Shaping a Minibinder for a Histidine Phosphatase

The surface this binder covers is a stretch of strands flanked by loops and short helical segments, with hydrophobic side chains lying among positively charged ones. It belongs to a histidine phosphatase family protein from Planctomycetota. All structures here are computed, so every effect on binding is a prediction rather than a measurement.

Target sequence: MPPCPAPDASWLYLIRHGATANNRARPPRLQGRRTDPGLSPEGREQARAAAALLQPVRLDAVYSSPLARALETARTIAQPHGLAVETVDELVEVDVGLWEGLTWPEIENRNPDAYRAFMCDGTVNPYLGGETIAALLQRSAPALERLMAAHPGKTIAAVAHNMVNRAWLSKLLGIQLAKYRGIPQDNCGINLLRCKRGEIKAVTVNSVFHLRRS

Starting minibinder, 94 residues: GGEVIVEDYDDYIAIRQRINKKYKIEILRNKKYGFVFVYLFEYPPDDDSEDNLILLGAFYVDVADSELEGKSYEEIAEIIKEKGKDSIQELIDN

Modelled complex:
């Protein structure tokens, strides 16, 4: 039996959506919020594996980014629990601006100065025409913190994105925000966060064993 | 603990060790940033197979590059286990 939180604690399973075609492209293609691609067949299998792992967990609520890839993953997880998925607009992926759909080599060739500025420090230099990672953190972290605070004694799940998860985890782990790329977040990787007395701790980061045990 | 097994991947070094008959750790050190994440596994009762390991949790270890510089992988594993000992015990207890 999975453990339950104490009455004054709350637990969050934070999950990156399953794979899309852009995630599997070689090189991978950037996807933010300007296009809304859904899950690939592999992504749907990953979502089912995450749902199977979480099926014995007593989930009290399921939240999601409104983007199709996150929402489909969240609905797959929620279905065995009989839960509706509530969308949270603040959890939408970082706006990658004019770089939507491009690969990093294409970006470097097309916009070398903006590329170098972004790679030097994405917290203050945005995706061209999009957001900085600092702006992403400013909108998304408080939303996740409010979700946990609203569920004392309860366990919830939220499905979001690569940059949303990395930005918040860097804050929680005390990692410099500019180094967010060093935090692993695979498609349908699962993070477990525990909140007690206002303090949030990342107990598990990027668990993937539900995806590769065959 | 058992033998330290090291694999060198493009983005990280993996240091793996069975620490006793019940538990195994995998230490992943990011090559660019030096971040260390530890995965703690449990062997099922009476099962020494690597195929049936149960993940208990995965945690971050705050360690400076200077603490690991010049150390053997065996020494690094001992340093990381010591720094993570409370996290390991918490995962075992829960």
């Amino acid at each position: 039996m999975p453990p339950c939180p104490a009455p004054d604690a709350s637990w969050l399973y934070l999950i990156r959506h399953g794979a899309t075609a852009n995630n599997r492209a070689r090189p991978p293609r950037l996807q933010g919020r300007r296009t809304d691609p859904g899950l690939s067949p592999e992504g749907r299998e990953q979502a089912r594996a995450a749902a199977a792992l979480l099926q014995p967990v007593r989930l009290d609520a399921v939240y999601s980014s409104p983007l199709a890839r996150a929402l489909e993953t969240a609905r797959t997880i929620a279905q065995p629990h009989g839960l509706a998925v509530e969308t949270v607009d603040e959890l939408v992926e970082v706006d990658v601006g004019l770089w939507e759909g491009l690969t990093w080599p294409e970006i470097e060739n097309r916009n070398p100065d903006a590329y170098r500025a972004f790679m030097c420090d994405g917290t203050v230099n945005p995706y061209l025409g999009g957001e900085t990672i600092a702006a992403l953190l400013q909108r998304s972290a408080p939303a996740l913190e409010r979700l946990m605070a609203a569920h004392p004694g309860k366990t919830i799940a939220a499905v979001a994105h690569n940059m949303v998860n990395r930005a918040w985890l860097s804050k929680l782990l005390g990692i410099q925000l500019a180094k967010y790329r060093g935090i692993p977040q695979d498609n349908c990787g699962i993070n477990l966060l525990r909140c007690k007395r206002g303090e949030i701790k990342a107990v598990t980061v990027n668990s993937v064993f539900h995806l590769r045990r065959s | 603990g058992g033998e330290v097994i090291v694999e060198d991947y493009d983005d990280y070094i993996a240091i793996r060790q069975r620490i006793n008959k019940k538990y195994k750790i995998e230490i992943l050190r990011n090559k660019k940033y030096g971040f260390v994440f530890v995965y703690l596994f449990e062997y099922p009762p009476d099962d020494d197979s690597e195929d049936n390991l149960i993940l208990l949790g995965a945690f971050y270890v705050d360690v400076a590059d200077s603490e690991l510089e010049g150390k053997s992988y065996e020494e690094i594993a001992e340093i990381i286990k010591e720094k993570g000992k409370d996290s390991i015990q918490e995962l075992i207890d829960n």

Each candidate makes swaps in the current lead, the best binder so far.

What happens with N to D at position 52 and L to Q at position 53?

Prediction: The pair is predicted to be neutral and is not kept. Both are binder loop positions: N52 has no lasting contact, and L53 only grazes target R213. The candidate cannot be placed reliably on the target.

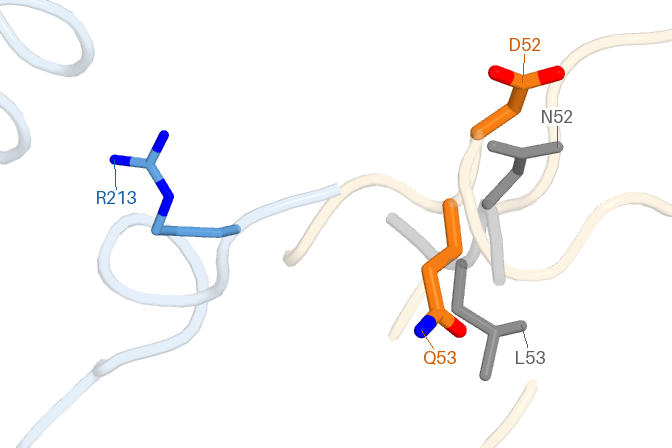
N to D at position 52 and L to Q at position 53 near target R213, with old side chains gray, new ones orange and target residues blue. Dashes in these pictures mark polar contacts in a single prediction; the description keeps to bonds found in a majority of the models.

How about L to I at position 55 with E to K at position 90?

Prediction: These swaps are predicted to weaken binding. Binder strand residue L55 rests against target S207 and F209, while helix residue E90 forms a salt bridge with target K201. Lysine could turn that attraction into repulsion, but the new placement is uncertain and neither swap is tested alone.

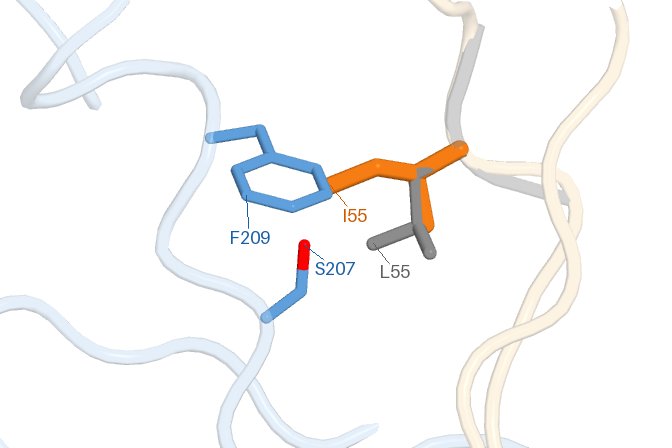
L to I at position 55, overlaid on the earlier pose beside target S207 and F209.

Suppose the binder takes P to D at position 44 and N to E at position 52?

Prediction: The effect is predicted to be neutral, so the current lead stays. Neither original loop residue holds a steady contact, which may explain the indifference, though the candidate's position is unresolved.

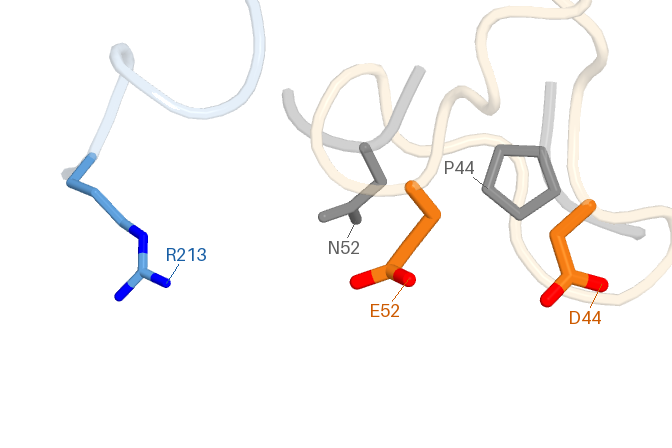
P to D at position 44 and N to E at position 52, with target R213.

What follows from F to I at position 41 and G to A at position 57?

Prediction: Predicted binding is about unchanged, and neither strand swap is retained. Isoleucine meets target F209 as phenylalanine does. Alanine trades glycine's faint touch on target T204 for packing against V203, with no evident net gain.

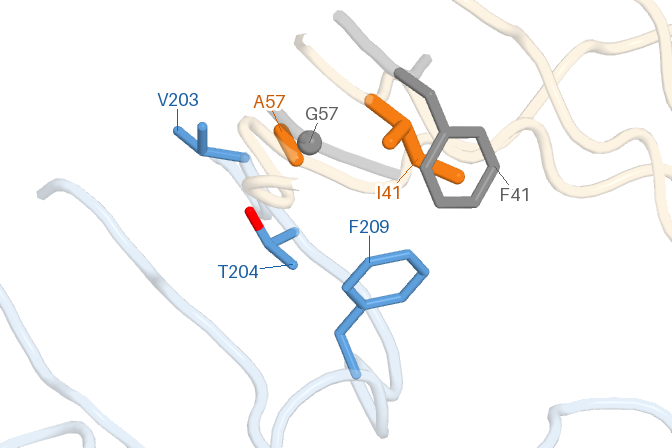
F to I at position 41 and G to A at position 57, with target V203, T204 and F209.

What do F to W at position 37 and L to D at position 53 do?

Prediction: This candidate is less likely to bind, by the model. Binder F37 reaches from a strand into a hydrophobic patch of target L173, I183, P184 and V205, whereas L53 is peripheral. Tryptophan may be too bulky for the patch, but no dependable pose confirms this.

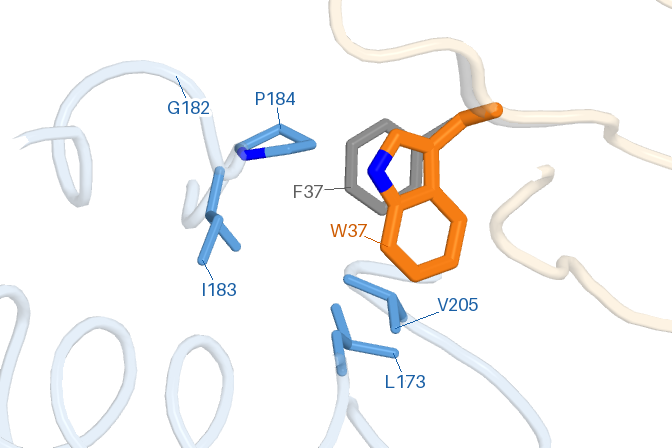
F to W at position 37, overlaid on the earlier pose among target L173, I183, P184 and V205.

And D to Y at position 51 with A to L at position 58?

Prediction: Together they are predicted to destabilize the complex. Binder loop residue D51 only brushes target R213, but strand residue A58 shares a backbone hydrogen bond with target V205. A larger side chain might crowd that pairing, although the new contacts are uncertain.

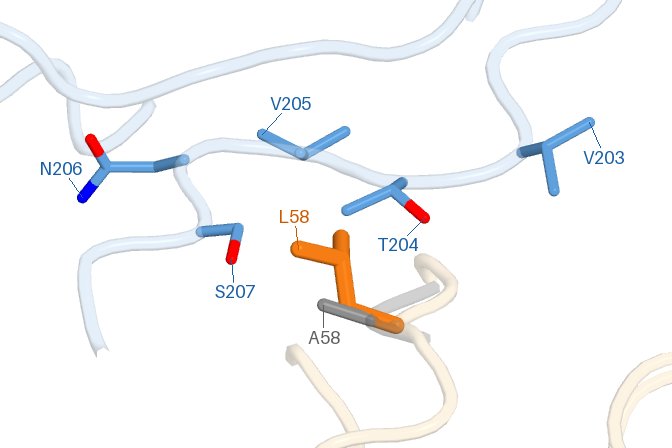
A to L at position 58, overlaid on the earlier pose along target V203 through S207.

What does F to L at position 35 do by itself?

Prediction: It is predicted to strengthen binding greatly, and this candidate becomes the current lead. From this strand position, both side chains contact target I175, K179 and G182, so the contacts alone do not explain the gain. Perhaps a smaller residue fits more comfortably.

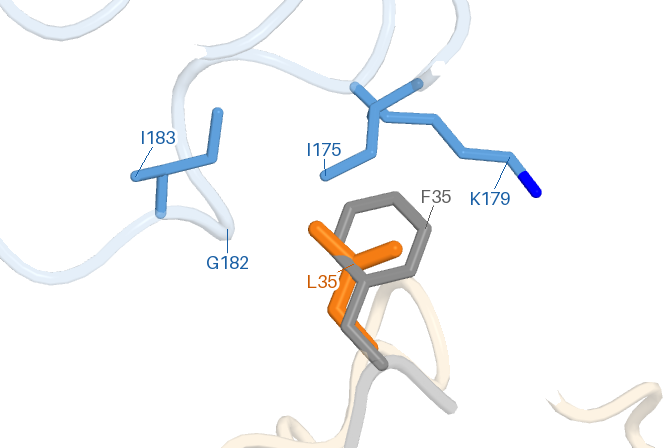
F to L at position 35, with target I175, K179 and G182.

How does the binder fare with D to E at position 51 and L to E at position 55?

Prediction: It is predicted to bind more tightly, and both swaps carry forward. Position 51 merely shifts a glancing contact from target S214 to R213. Binder E55 preserves the packing against target S207 and F209 while adding hydrogen bonds to S207 and the F209 backbone. Its carbon stem and polar tip make it the likelier contributor, though it is not isolated.

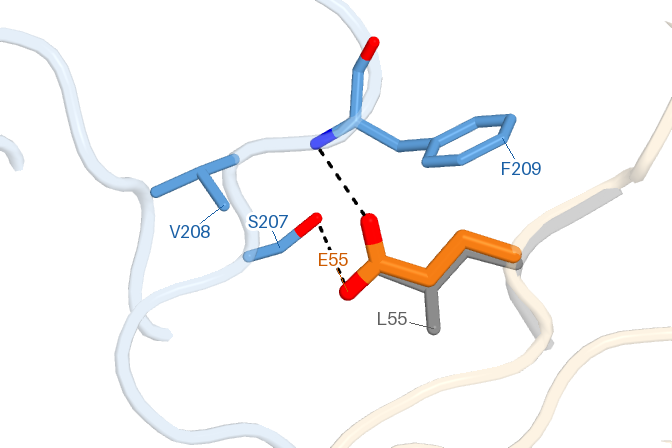
L to E at position 55, with target S207, V208 and F209.

What of N to S at position 30 with A to H at position 58?

Prediction: The combination is predicted to be strongly deleterious. Binder strand position 30 skims target G182 either way. Histidine lies against target T204 and V205 but loses the backbone hydrogen bond. Elsewhere, binder Y33, F37 and Y39 lose contacts, while D10 and D11 gain salt bridges to target R26 and R166, suggesting that the binder shifts.

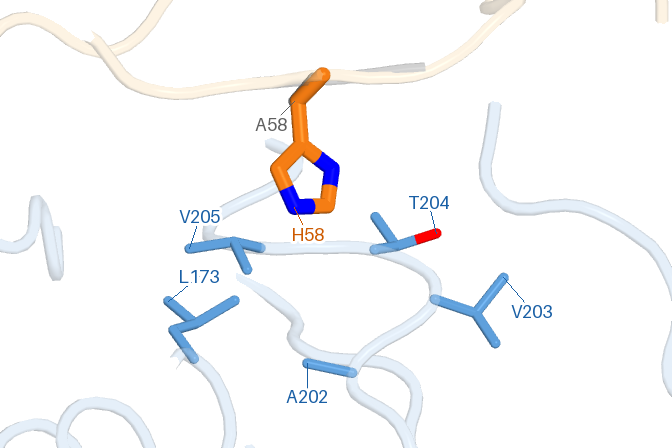
A to H at position 58 near target T204 and V205, with the old binder overlaid on the new pose.

Where do F to P at position 37 and L to I at position 53 take the design?

Prediction: It is predicted to bind far more weakly, and its placement is unclear. In the current lead, L53 contacts target F209 and F37 occupies the hydrophobic patch. Proline removes the aromatic ring and a backbone hydrogen bond donor, plausibly harming both packing and strand structure.

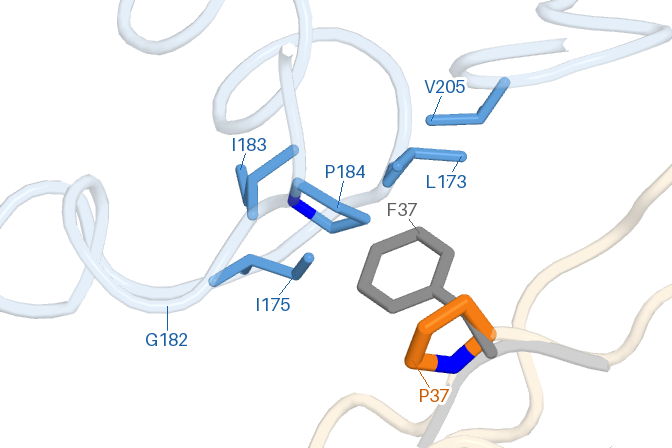
F to P at position 37, overlaid on the earlier pose among target L173, I183, P184 and V205.

What about Y to N at position 33?

Prediction: This swap is predicted to weaken binding sharply. The binder's loop tyrosine lies against target K179, R181 and G182, which asparagine scarcely reaches. Binder E55 also loses its packing on target F209, and new contacts from binder Y39 and A58 do not compensate. A broad ring seems to suit those long target side chains.

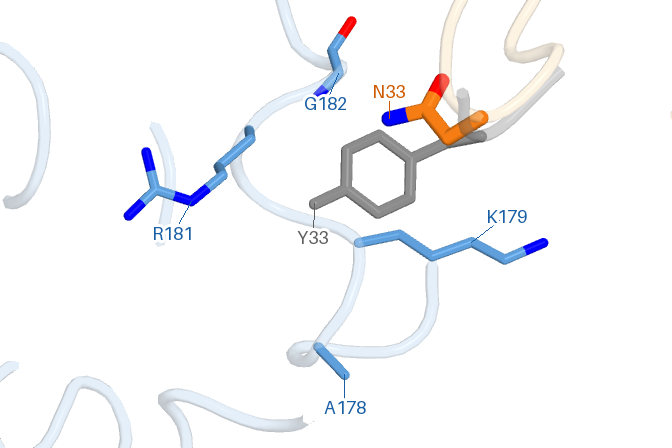
Y to N at position 33, with target K179, R181 and G182.

What happens with Y to F at position 33 and A to D at position 58?

Prediction: By the model, this candidate is much less likely to bind, and no trustworthy pose emerges. Phenylalanine keeps the ring but drops the hydroxyl, while aspartate brings charge beside the backbone pairing with target V205. The latter is a reasonable suspect, but the effects cannot be separated.

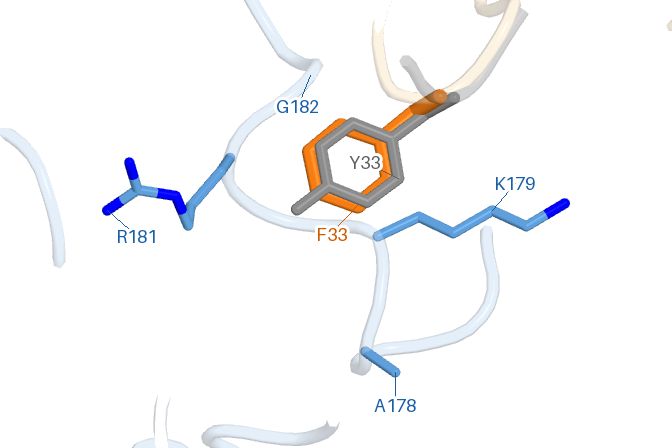
Y to F at position 33, overlaid on the earlier pose beside target K179, R181 and G182.

How do F to W at position 41 and N to M at position 94 play out?

Prediction: They are predicted to stabilize the complex, and both join the current lead. Tryptophan contacts target R212 in place of F209. At the binder's end, methionine reaches target R194 and V203, where asparagine has no steady partner. Binder E55 also gains a hydrogen bond to the target V208 backbone. Either swap could be responsible.

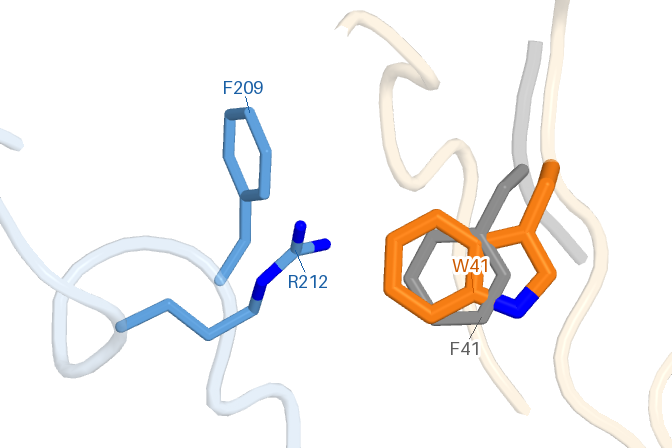
F to W at position 41, with target F209 and R212.

What comes of K to G at position 32 and M to I at position 94?

Prediction: The pair is predicted to be highly deleterious. Removing binder K32 from beside target R181 should ease repulsion, yet glycine may loosen the loop, and branched isoleucine may lack methionine's reach toward target R194 and V203. Without a reliable pose, both ideas remain conjecture.

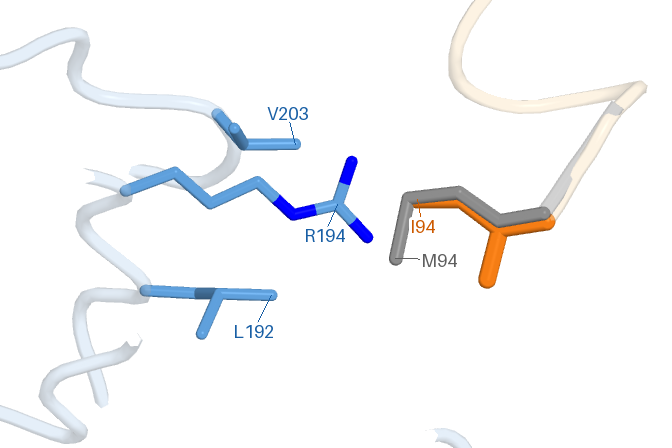
M to I at position 94, overlaid on the earlier pose near target L192, R194 and V203.

And L to T at position 35 with W to L at position 41?

Prediction: These swaps are predicted to be beneficial and are kept. Threonine gives up target K179, retains I175 and G182, and adds a hydrogen bond to the G182 backbone. Leucine returns position 41 from target R212 to F209. Binder Y39, E55 and M94 also gain contacts with target V208, F209 and W11, respectively, so the benefit may be shared.

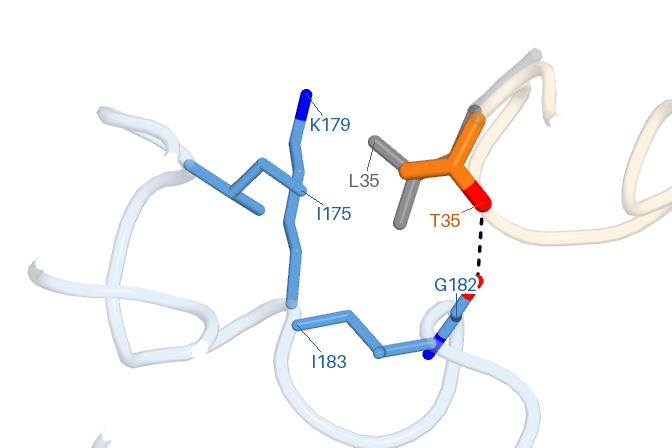
L to T at position 35, with target I175, K179 and G182.

That candidate is the best overall, with a confidently modelled interface, and is predicted to bind far more tightly than the start. It carries T35, L41, E51, E55 and M94 as its changes.

Final sequence: GGEVIVEDYDDYIAIRQRINKKYKIEILRNKKYGTVFVYLLEYPPDDDSEENLIELGAFYVDVADSELEGKSYEEIAEIIKEKGKDSIQELIDM

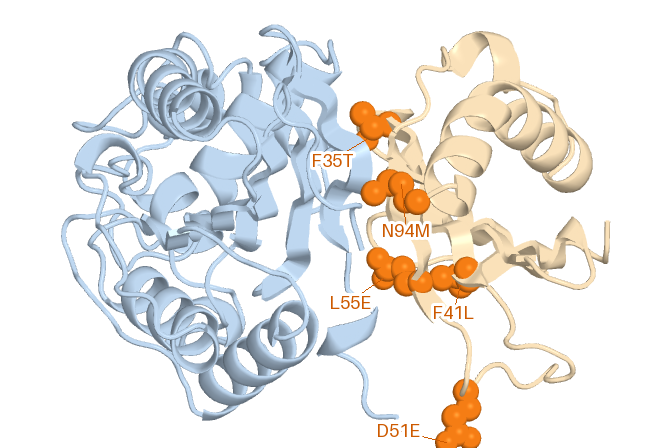
The final complex, with the target pale blue, the binder pale orange and side chains that differ from the start as orange spheres.

What, then, does this target want from a binder? The predictions favor a hydrophobic center, with binder F37 against target L173, I183, P184 and V205, and binder Y60 against target L173 and I175. They favor tyrosine at position 33 across target K179 and R181, and something smaller than phenylalanine at position 35, such as leucine or threonine. Position 41 accepts several hydrophobic side chains.

Around that center, the favored design has hydrogen bonds from binder Y39 to target N206 and from binder E55 to target S207 and the neighboring backbone. Binder E90 pairs with target R194 and K201, and flexible M94 rests on target P2, W11 and V203. Alanine at position 58 keeps the backbone bond to target V205. The predictions disfavor shrinking Y33 to asparagine and, on the evidence of paired swaps only, bulk or charge at 58, tryptophan or proline at 37, lysine at 90, and glycine at 32 with isoleucine at 94.